An arginine on an exposed strand anchored this site on a Treponema restriction endonuclease, offering its backbone for strand pairing and its side chain as a resting place for an aromatic ring. Its partner was a 91-residue minibinder. All structures and outcomes described here were computed, and remain predictions unverified by measurement.

Target sequence: MEITFSDLKTKIDALLKQTSEEKIIPILQDIMHTLLSGYVFKIKGNKGVVTIDPIELEAYFFKDSCFEDDCVHRNEKQKNNFGRLYVHKTKNNHLKGGTRKGMDLCLSDSENYSLAFLIRSAYLDIRENNVEERLRICGPCLLTDEVFQKLKFDYKKEYDKLESQEVLIKEEKPETEFYLSSRINVNSNKKDEFLRMVRIEDNYFTGLKEIKKLKVFDKHKK

Starting binder: MSKKEKLAEEVIKFSREAEELAKKGFKAMDFSIRTRDKKTGKITIFKASIDLDDEDDIEEGEEIARNIFEAEDLDVESFSPTLRKKDEDDD

This is the structural model for those sequences.
Amino acid sequence: MEITFSDLKTKIDALLKQTSEEKIIPILQDIMHTLLSGYVFKIKGNKGVVTIDPIELEAYFFKDSCFEDDCVHRNEKQKNNFGRLYVHKTKNNHLKGGTRKGMDLCLSDSENYSLAFLIRSAYLDIRENNVEERLRICGPCLLTDEVFQKLKFDYKKEYDKLESQEVLIKEEKPETEFYLSSRINVNSNKKDEFLRMVRIEDNYFTGLKEIKKLKVFDKHKK
Amino acid sequence: MSKKEKLAEEVIKFSREAEELAKKGFKAMDFSIRTRDKKTGKITIFKASIDLDDEDDIEEGEEIARNIFEAEDLDVESFSPTLRKKDEDDD
Repeated sequence: MEITFSDLKTKIDALLKQTSEEKIIPILQDIMHTLLSGYVFKIKGNKGVVTIDPIELEAYFFKDSCFEDDCVHRNEKQKNNFGRLYVHKTKNNHLKGGTRKGMDLCLSDSENYSLAFLIRSAYLDIRENNVEERLRICGPCLLTDEVFQKLKFDYKKEYDKLESQEVLIKEEKPETEFYLSSRINVNSNKKDEFLRMVRIEDNYFTGLKEIKKLKVFDKHKK
Repeated sequence: MSKKEKLAEEVIKFSREAEELAKKGFKAMDFSIRTRDKKTGKITIFKASIDLDDEDDIEEGEEIARNIFEAEDLDVESFSPTLRKKDEDDD
């Protein structure tokens, strides 16, 4: 009997057994690789469907006494939120506006840890009235704006319609190259750790900050 | 002048305009580049936003546009910059 998202859940189980950063970082990278290589995030809107095909992810993981990344936000919102998107909010639980908008994919399903992945860049595949459109969005703020616009969701009044959906869909993707770096503009005790991964499947580098700092990700076991 | 050289000049114009507009108080420039894959004919619209108060962001925006214009497997069909005024965010 196959367990839903068994590849992700097996890796999260392995992650949660670790107590050293040295062992945690490679597992976080493997989870990012699993998401980038095998998953899309599908959202039903008022009139159509938006599918996010992630290109660039950043990992945000917090577990007491094991991995205490001091930039990780509210753990309570990420509890019981596995496979759903979280729209960035201020400390007062107000939606972030302007250039500070963003969305995370959440992979935490208990109160014992927080695990989320900021979507920095993605393809958007939009289907509405038998018309298909493909965008390549560079930047988490613009990505958030485009997703809400294409779903026809009012950002302030209807973000719950987005956050309430289970979005994870397994999808076979062509083999590509994967690259690692530190996270962009993070003020954290873990700022130097390689917790950003980028998927490159075309003949050119586009929309990627700090492109010269990318390190090839060597999938040990393929 | 070749098509490749004309595209490079568009990148230069983009960079120059972003810098001047930052001096005029605009906060962001969104750009949209419509492309067509030469082999498949598939249309992809690249979108990025540049913080005009951040010189590093302006340089990265220029690099993004140049890489798309110079890509061998893409035809560029249009380039559409759009300005945004200062955002008033809640904290």

That arginine was target R136. On the binder's second strand, I45 and K47 made backbone hydrogen bonds to target R134, R136 and C138, while F46 lay against target R136 and Y204. The binder's second helix and the loop after it covered the target loop from Y204 to K209. This binder served as the first working design.

## Variant 1: K42R

In the model, binding after K42R moved neither up nor down, and the substitution was set aside. Lysine and arginine at this second-strand position both put a positive charge near target R134, so any repulsion presumably remained.

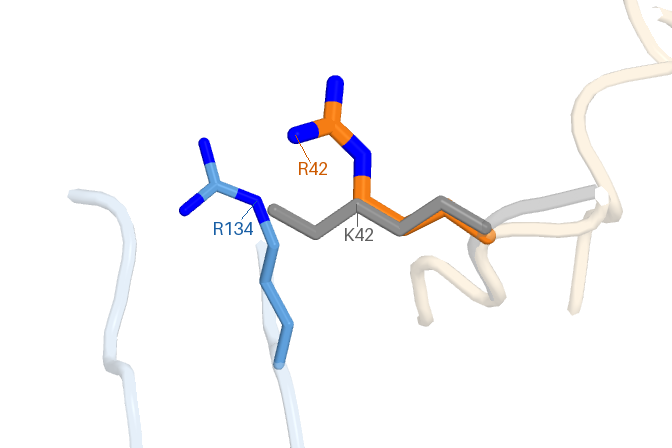
K42R beside target R134, with the old side chain gray, the new one orange and target residues blue. In every panel, a dashed line is a polar contact in that particular model; some don't hold up in repeat predictions, and the text doesn't count them.

## Variant 2: K42W

With K42W in place, predicted binding was weaker than for the working design. Tryptophan removed the like-charge pairing and rested against target R134. That apparent relief did not pay, suggesting that a flexible, positive side chain suited the position better than a bulky ring.

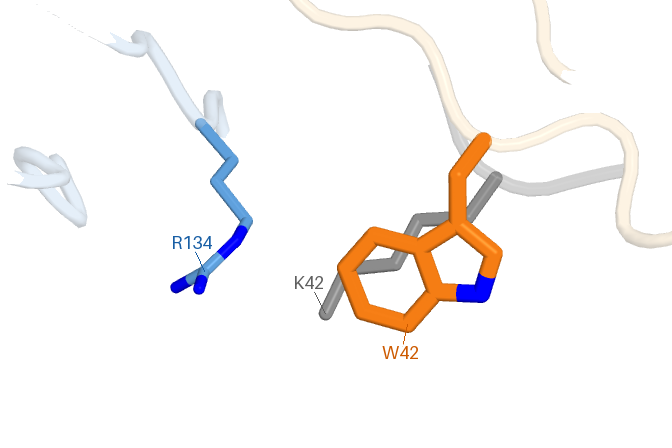
K42W beside target R134.

## Variant 3: K47M

Put simply, K47M was predicted to leave the binder holding on about as before. Methionine gave up the salt bridge to target E146 but preserved the strand pairing and the packing against target I137 and E146, while binder I64 gained contact with target T206. The charge thus appeared dispensable, although lysine was retained.

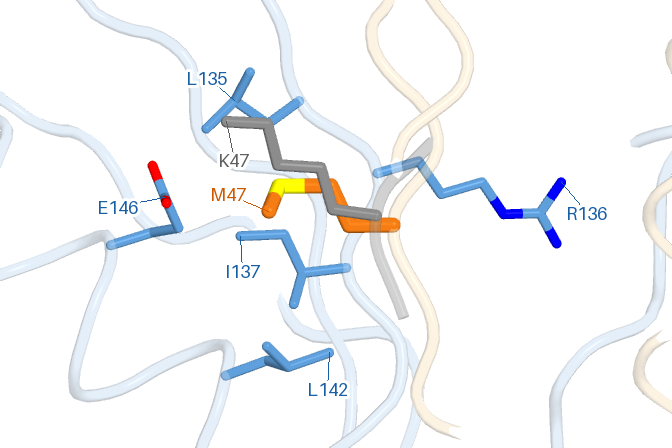
K47M among target R136, I137, L142 and E146.

## Variant 4: K47Y+E60D

For K47Y+E60D, the computed verdict was far worse. Binder K47 had engaged the target strand and E146, and E60 on the second helix had touched target K209. The variant could not be placed reliably on the target, so there were no new contacts to interpret, and neither substitution could be blamed alone.

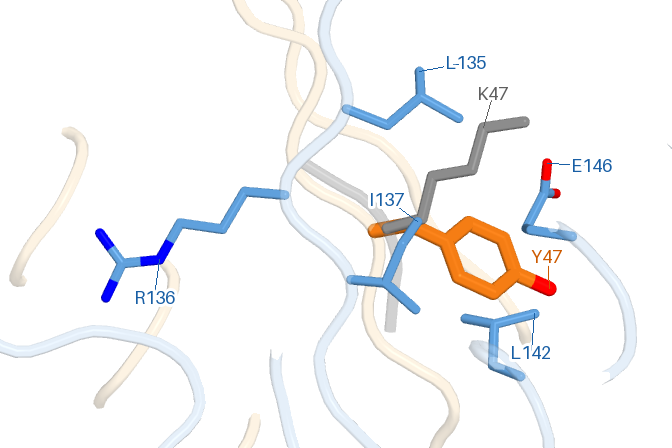
K47Y laid onto the earlier pose, near target R136, I137 and E146.

## Variant 5: D91W

Predicted affinity held after D91W, which was not carried forward. The binder's terminal aspartate had only grazed target T90, whereas tryptophan made a backbone hydrogen bond to target L95 and lay against target G97, Y155 and K156. Binder S49 lost its contact with target L142. That loss, or the cost of ordering a loose tail, may have offset the gains.

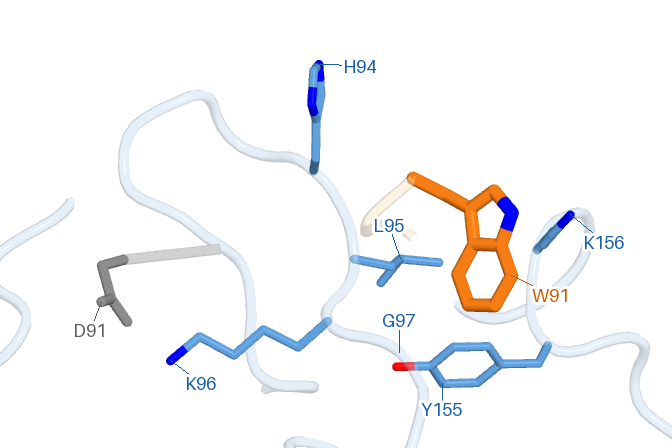
D91W near target L95, G97, Y155 and K156, with the old binder laid onto the new pose.

## Variant 6: K42R+F46Y

Modelled affinity following K42R+F46Y turned out higher, and this became the working design. R42 now leaned against target R134 despite their like charges. Y46 kept the ring's contact with target R136 and met target T206 in place of Y204, a plausible setting for a hydroxyl group. K42R alone had been neutral, but F46Y was not tried alone, so the gain may have needed both.

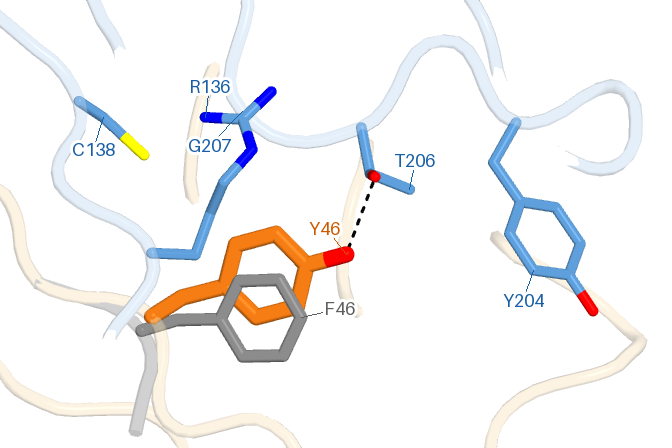
F46Y among target R136, Y204 and T206.

## Variant 7: S49Y

According to the model, binding moved downward after S49Y. Serine on the binder's second strand had touched target L142; tyrosine kept that contact, reached target T99 and added a backbone hydrogen bond to target C138. These richer contacts did not explain the loss, and serine stayed.

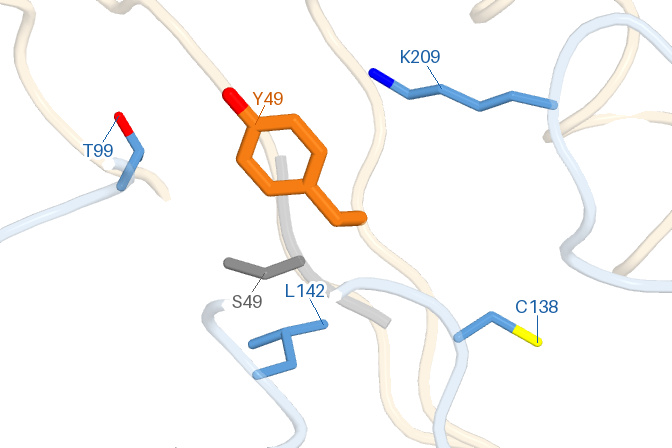
S49Y near target T99, C138 and L142.

## Variant 8: A8L

With A8L in place, computed binding was stronger, and the substitution joined the working design. Neither residue at this first-helix position made steady contact with the target. Elsewhere, binder E63 gained contact with target K209 and hydrogen bonds to the backbone of target E210 and I211, while binder R42 left target R134. The larger hydrophobic side chain may have acted indirectly, by adjusting the binder's own packing.

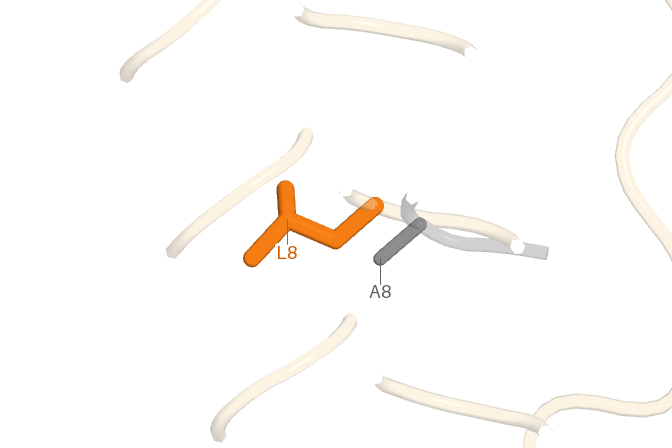
A8L, with no target residue close enough to be drawn.

## Variant 9: D90Y

In short, D90Y was expected to make the binder hold far less tightly. The tail aspartate had no steady partner, whereas tyrosine bonded through its backbone to target L95 and touched target G97, Y155 and K156. The pose shifted, however, breaking the salt bridge from binder E60 to target K209 and the contact of binder K47 with target L135. The tail's new hold seemed to come at the expense of the main interface.

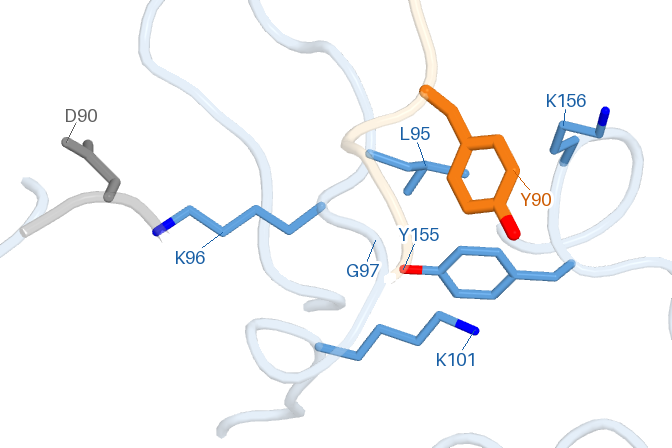
D90Y near target L95, G97, Y155 and K156, with the old binder laid onto the new pose.

## Variant 10: Y46D+D57Y

The prediction for Y46D+D57Y was far worse. D46 formed a salt bridge with target R136, but gave up the ring's packing against target R136 and G207 and its hydrogen bond to target T206. On the second helix, Y57 replaced a salt bridge to target K209 with simple contact, and the pose shifted. Either loss could have mattered; the new charge pair evidently did not compensate.

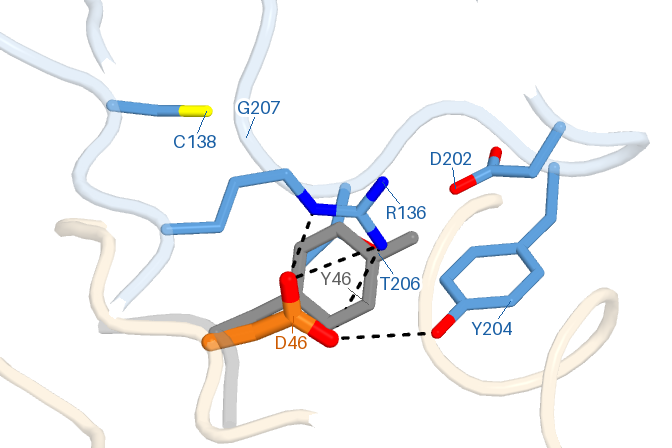
Y46D among target R136, T206 and G207.

## Variant 11: N67D+I68H

As a result of N67D+I68H, predicted affinity decreased sharply. On the binder's second helix, N67 had hydrogen-bonded to the backbone of target F205, G207 and L208, and I68 had covered target T206 and G207. In the shifted pose, D67 kept only its contact with T206, which H68 scarcely reached. Aspartate lacks asparagine's hydrogen-bond donor, a plausible cause, though the two substitutions were not separated.

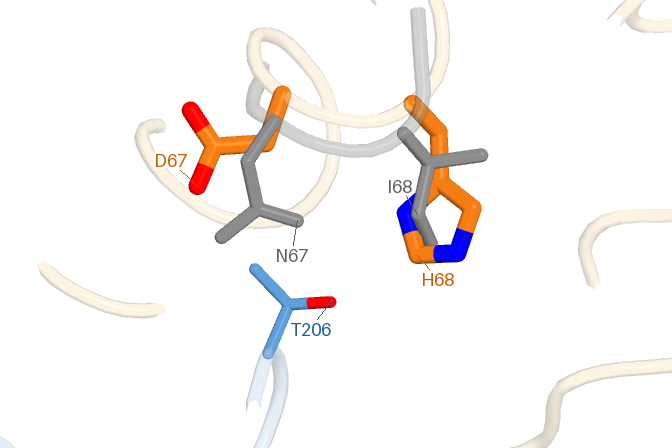
N67D+I68H beside target T206, with the old binder laid onto the new pose.

## Variant 12: N67S+D89Y

Computed affinity following N67S+D89Y came out lower. Of the hydrogen bonds made by binder N67, the shorter serine kept only that to target G207, and binder E63 lost its hold on target K209 through I211. In the tail, D89 had brushed target G98, while Y89 found no steady partner. A looser grip on the target loop was a likely cause, though the tail may have contributed.

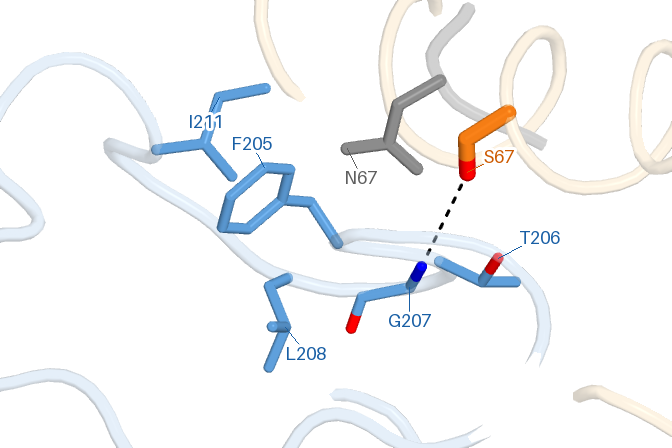
N67S beside target F205, T206, G207 and L208.

## Variant 13: E72S

Modelled binding after E72S fell below that of the working design. The glutamate, in the loop after the second helix, had no lasting target contact, and serine gained a hydrogen bond to target Y204. Yet binder D51 parted from target T99, and binder E63 from target K209 and E210. These distant losses may have outweighed the local gain.

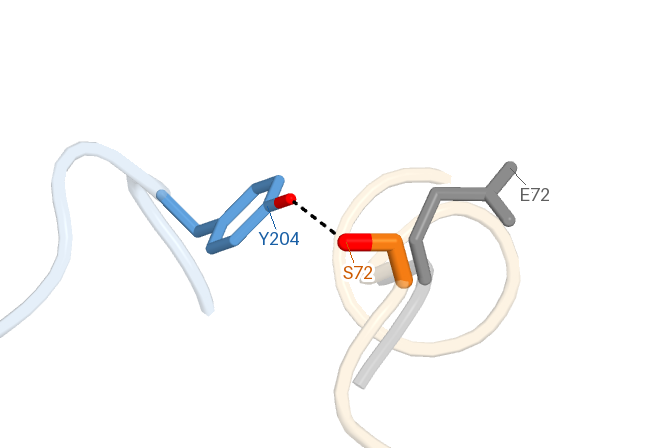
E72S beside target Y204, with the old binder laid onto the new pose.

## Variant 14: A71R

With A71R in place, predicted binding was stronger, and the variant became the working design. Alanine in this binder loop had hardly reached target Y204 and T206. Arginine lay against both and hydrogen-bonded to T206, its long chain and polar tip apparently suiting an aromatic ring beside a hydroxyl. The pose shifted, restoring the backbone bond from binder I45 to target R134, while binder Y46 lost its hydrogen bond to target T206 and binder E60 its salt bridge to target K209.

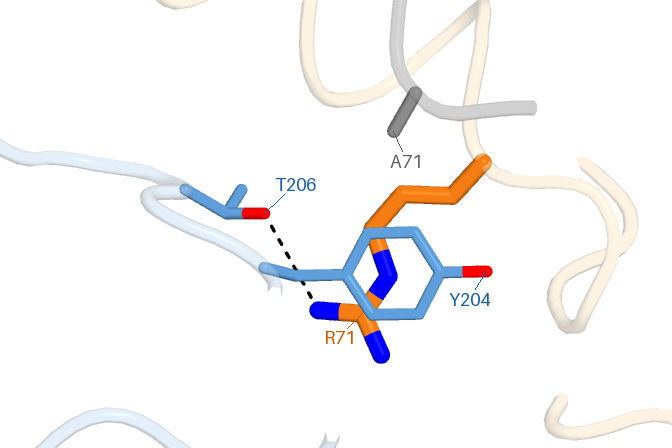
A71R beside target Y204 and T206.

## Variant 15: R42E

Put plainly, R42E made the binder stick far less tightly in the model. In the working design, R42 formed a salt bridge with target D125 and rested against target R134. With glutamate, no dependable arrangement of the complex emerged. Repulsion from D125 may have mattered more than any attraction to R134, a reading consistent with lysine and arginine performing alike and neutral tryptophan doing worse.

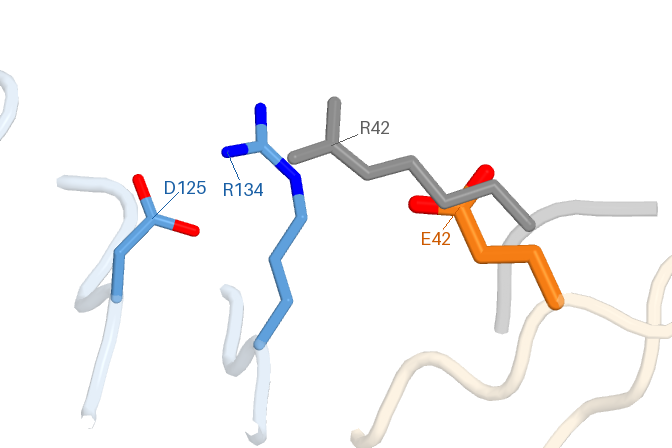
R42E near target D125 and R134.

## Variant 16: F31I+Y46F

For F31I+Y46F, the model's call was far worse. Position 31, on the binder's first strand, had no steady target contact before or after, and F46 touched target R136 and T206 as tyrosine had. However, binder R71 lost its hold on target T206, and binder K47 its packing against target E146. Removing the ring at 31 might have disturbed the fold, but this pair alone could not show it.

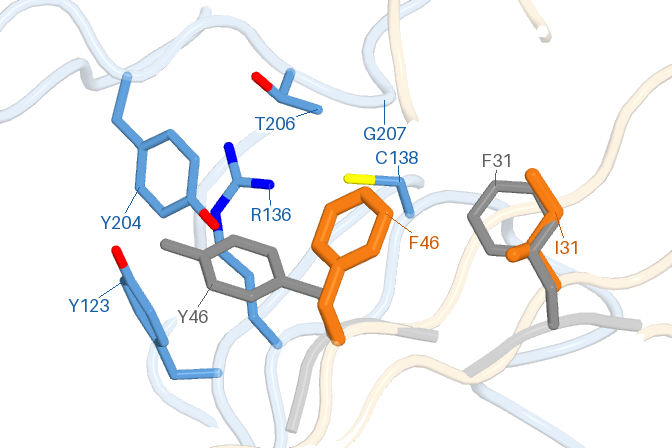
F31I+Y46F with target R136, Y204 and T206.

## Variant 17: Y46F

With Y46F alone, expected affinity held, and the working design kept its tyrosine. Both rings lay against target R136 and T206, so the hydroxyl appeared unnecessary in this background. The preceding loss therefore pointed to F31I, alone or in combination with Y46F.

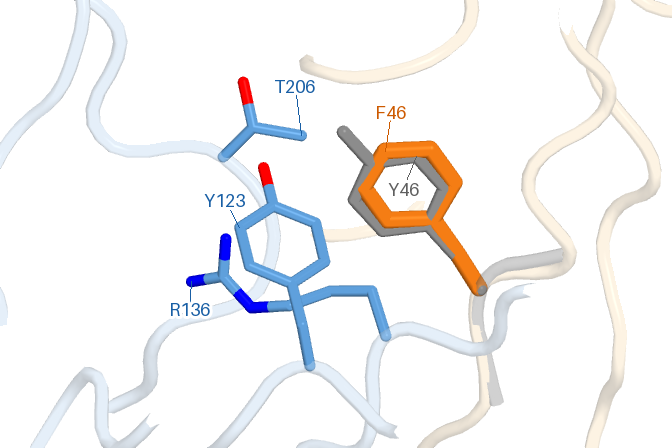
Y46F near target Y123, R136 and T206.

## What the target favored

The best design carried A8L+K42R+F46Y+A71R. It was predicted to bind far better than the starting binder, with a confidently modelled interface.

Final binder: MSKKEKLLEEVIKFSREAEELAKKGFKAMDFSIRTRDKKTGRITIYKASIDLDDEDDIEEGEEIARNIFEREDLDVESFSPTLRKKDEDDD

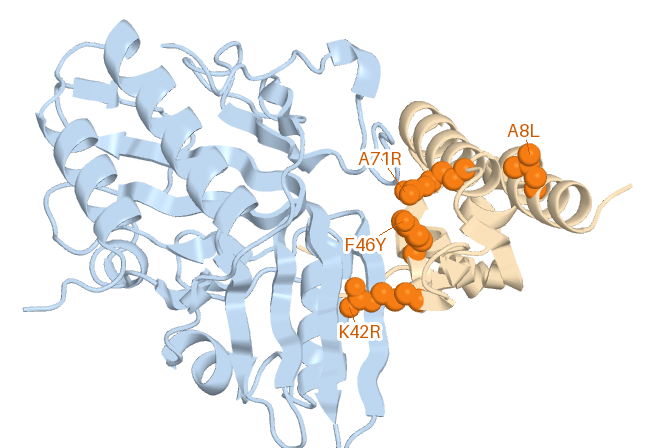
The final complex, with the target pale blue, the binder pale orange and the side chains that differ from the start as orange spheres.

The predictions favored a binder strand paired through positions 45 and 47 with target R134 to C138. Along it, they preferred a positive side chain at 42, within reach of target D125, and an aromatic ring at 46 against target R136, where tyrosine and phenylalanine ultimately served equally. A long, flexible side chain sufficed at 47, charged or not.

Against the target loop from Y204 to K209, they favored arginine at binder position 71. They also supported keeping asparagine at 67, isoleucine at 68 and the acidic D57 and E60 near target K209, although that evidence came only from paired substitutions. Away from the interface, binder L8 and probably F31 helped, presumably by supporting the fold.

The changes to avoid were glutamate or tryptophan at 42, tyrosine at 49 and serine at 72. Aromatic residues in the tail brought no predicted benefit and sometimes accompanied a loss. Extra contacts alone were a poor guide, since several variants that gained them locally gave up others at the main site.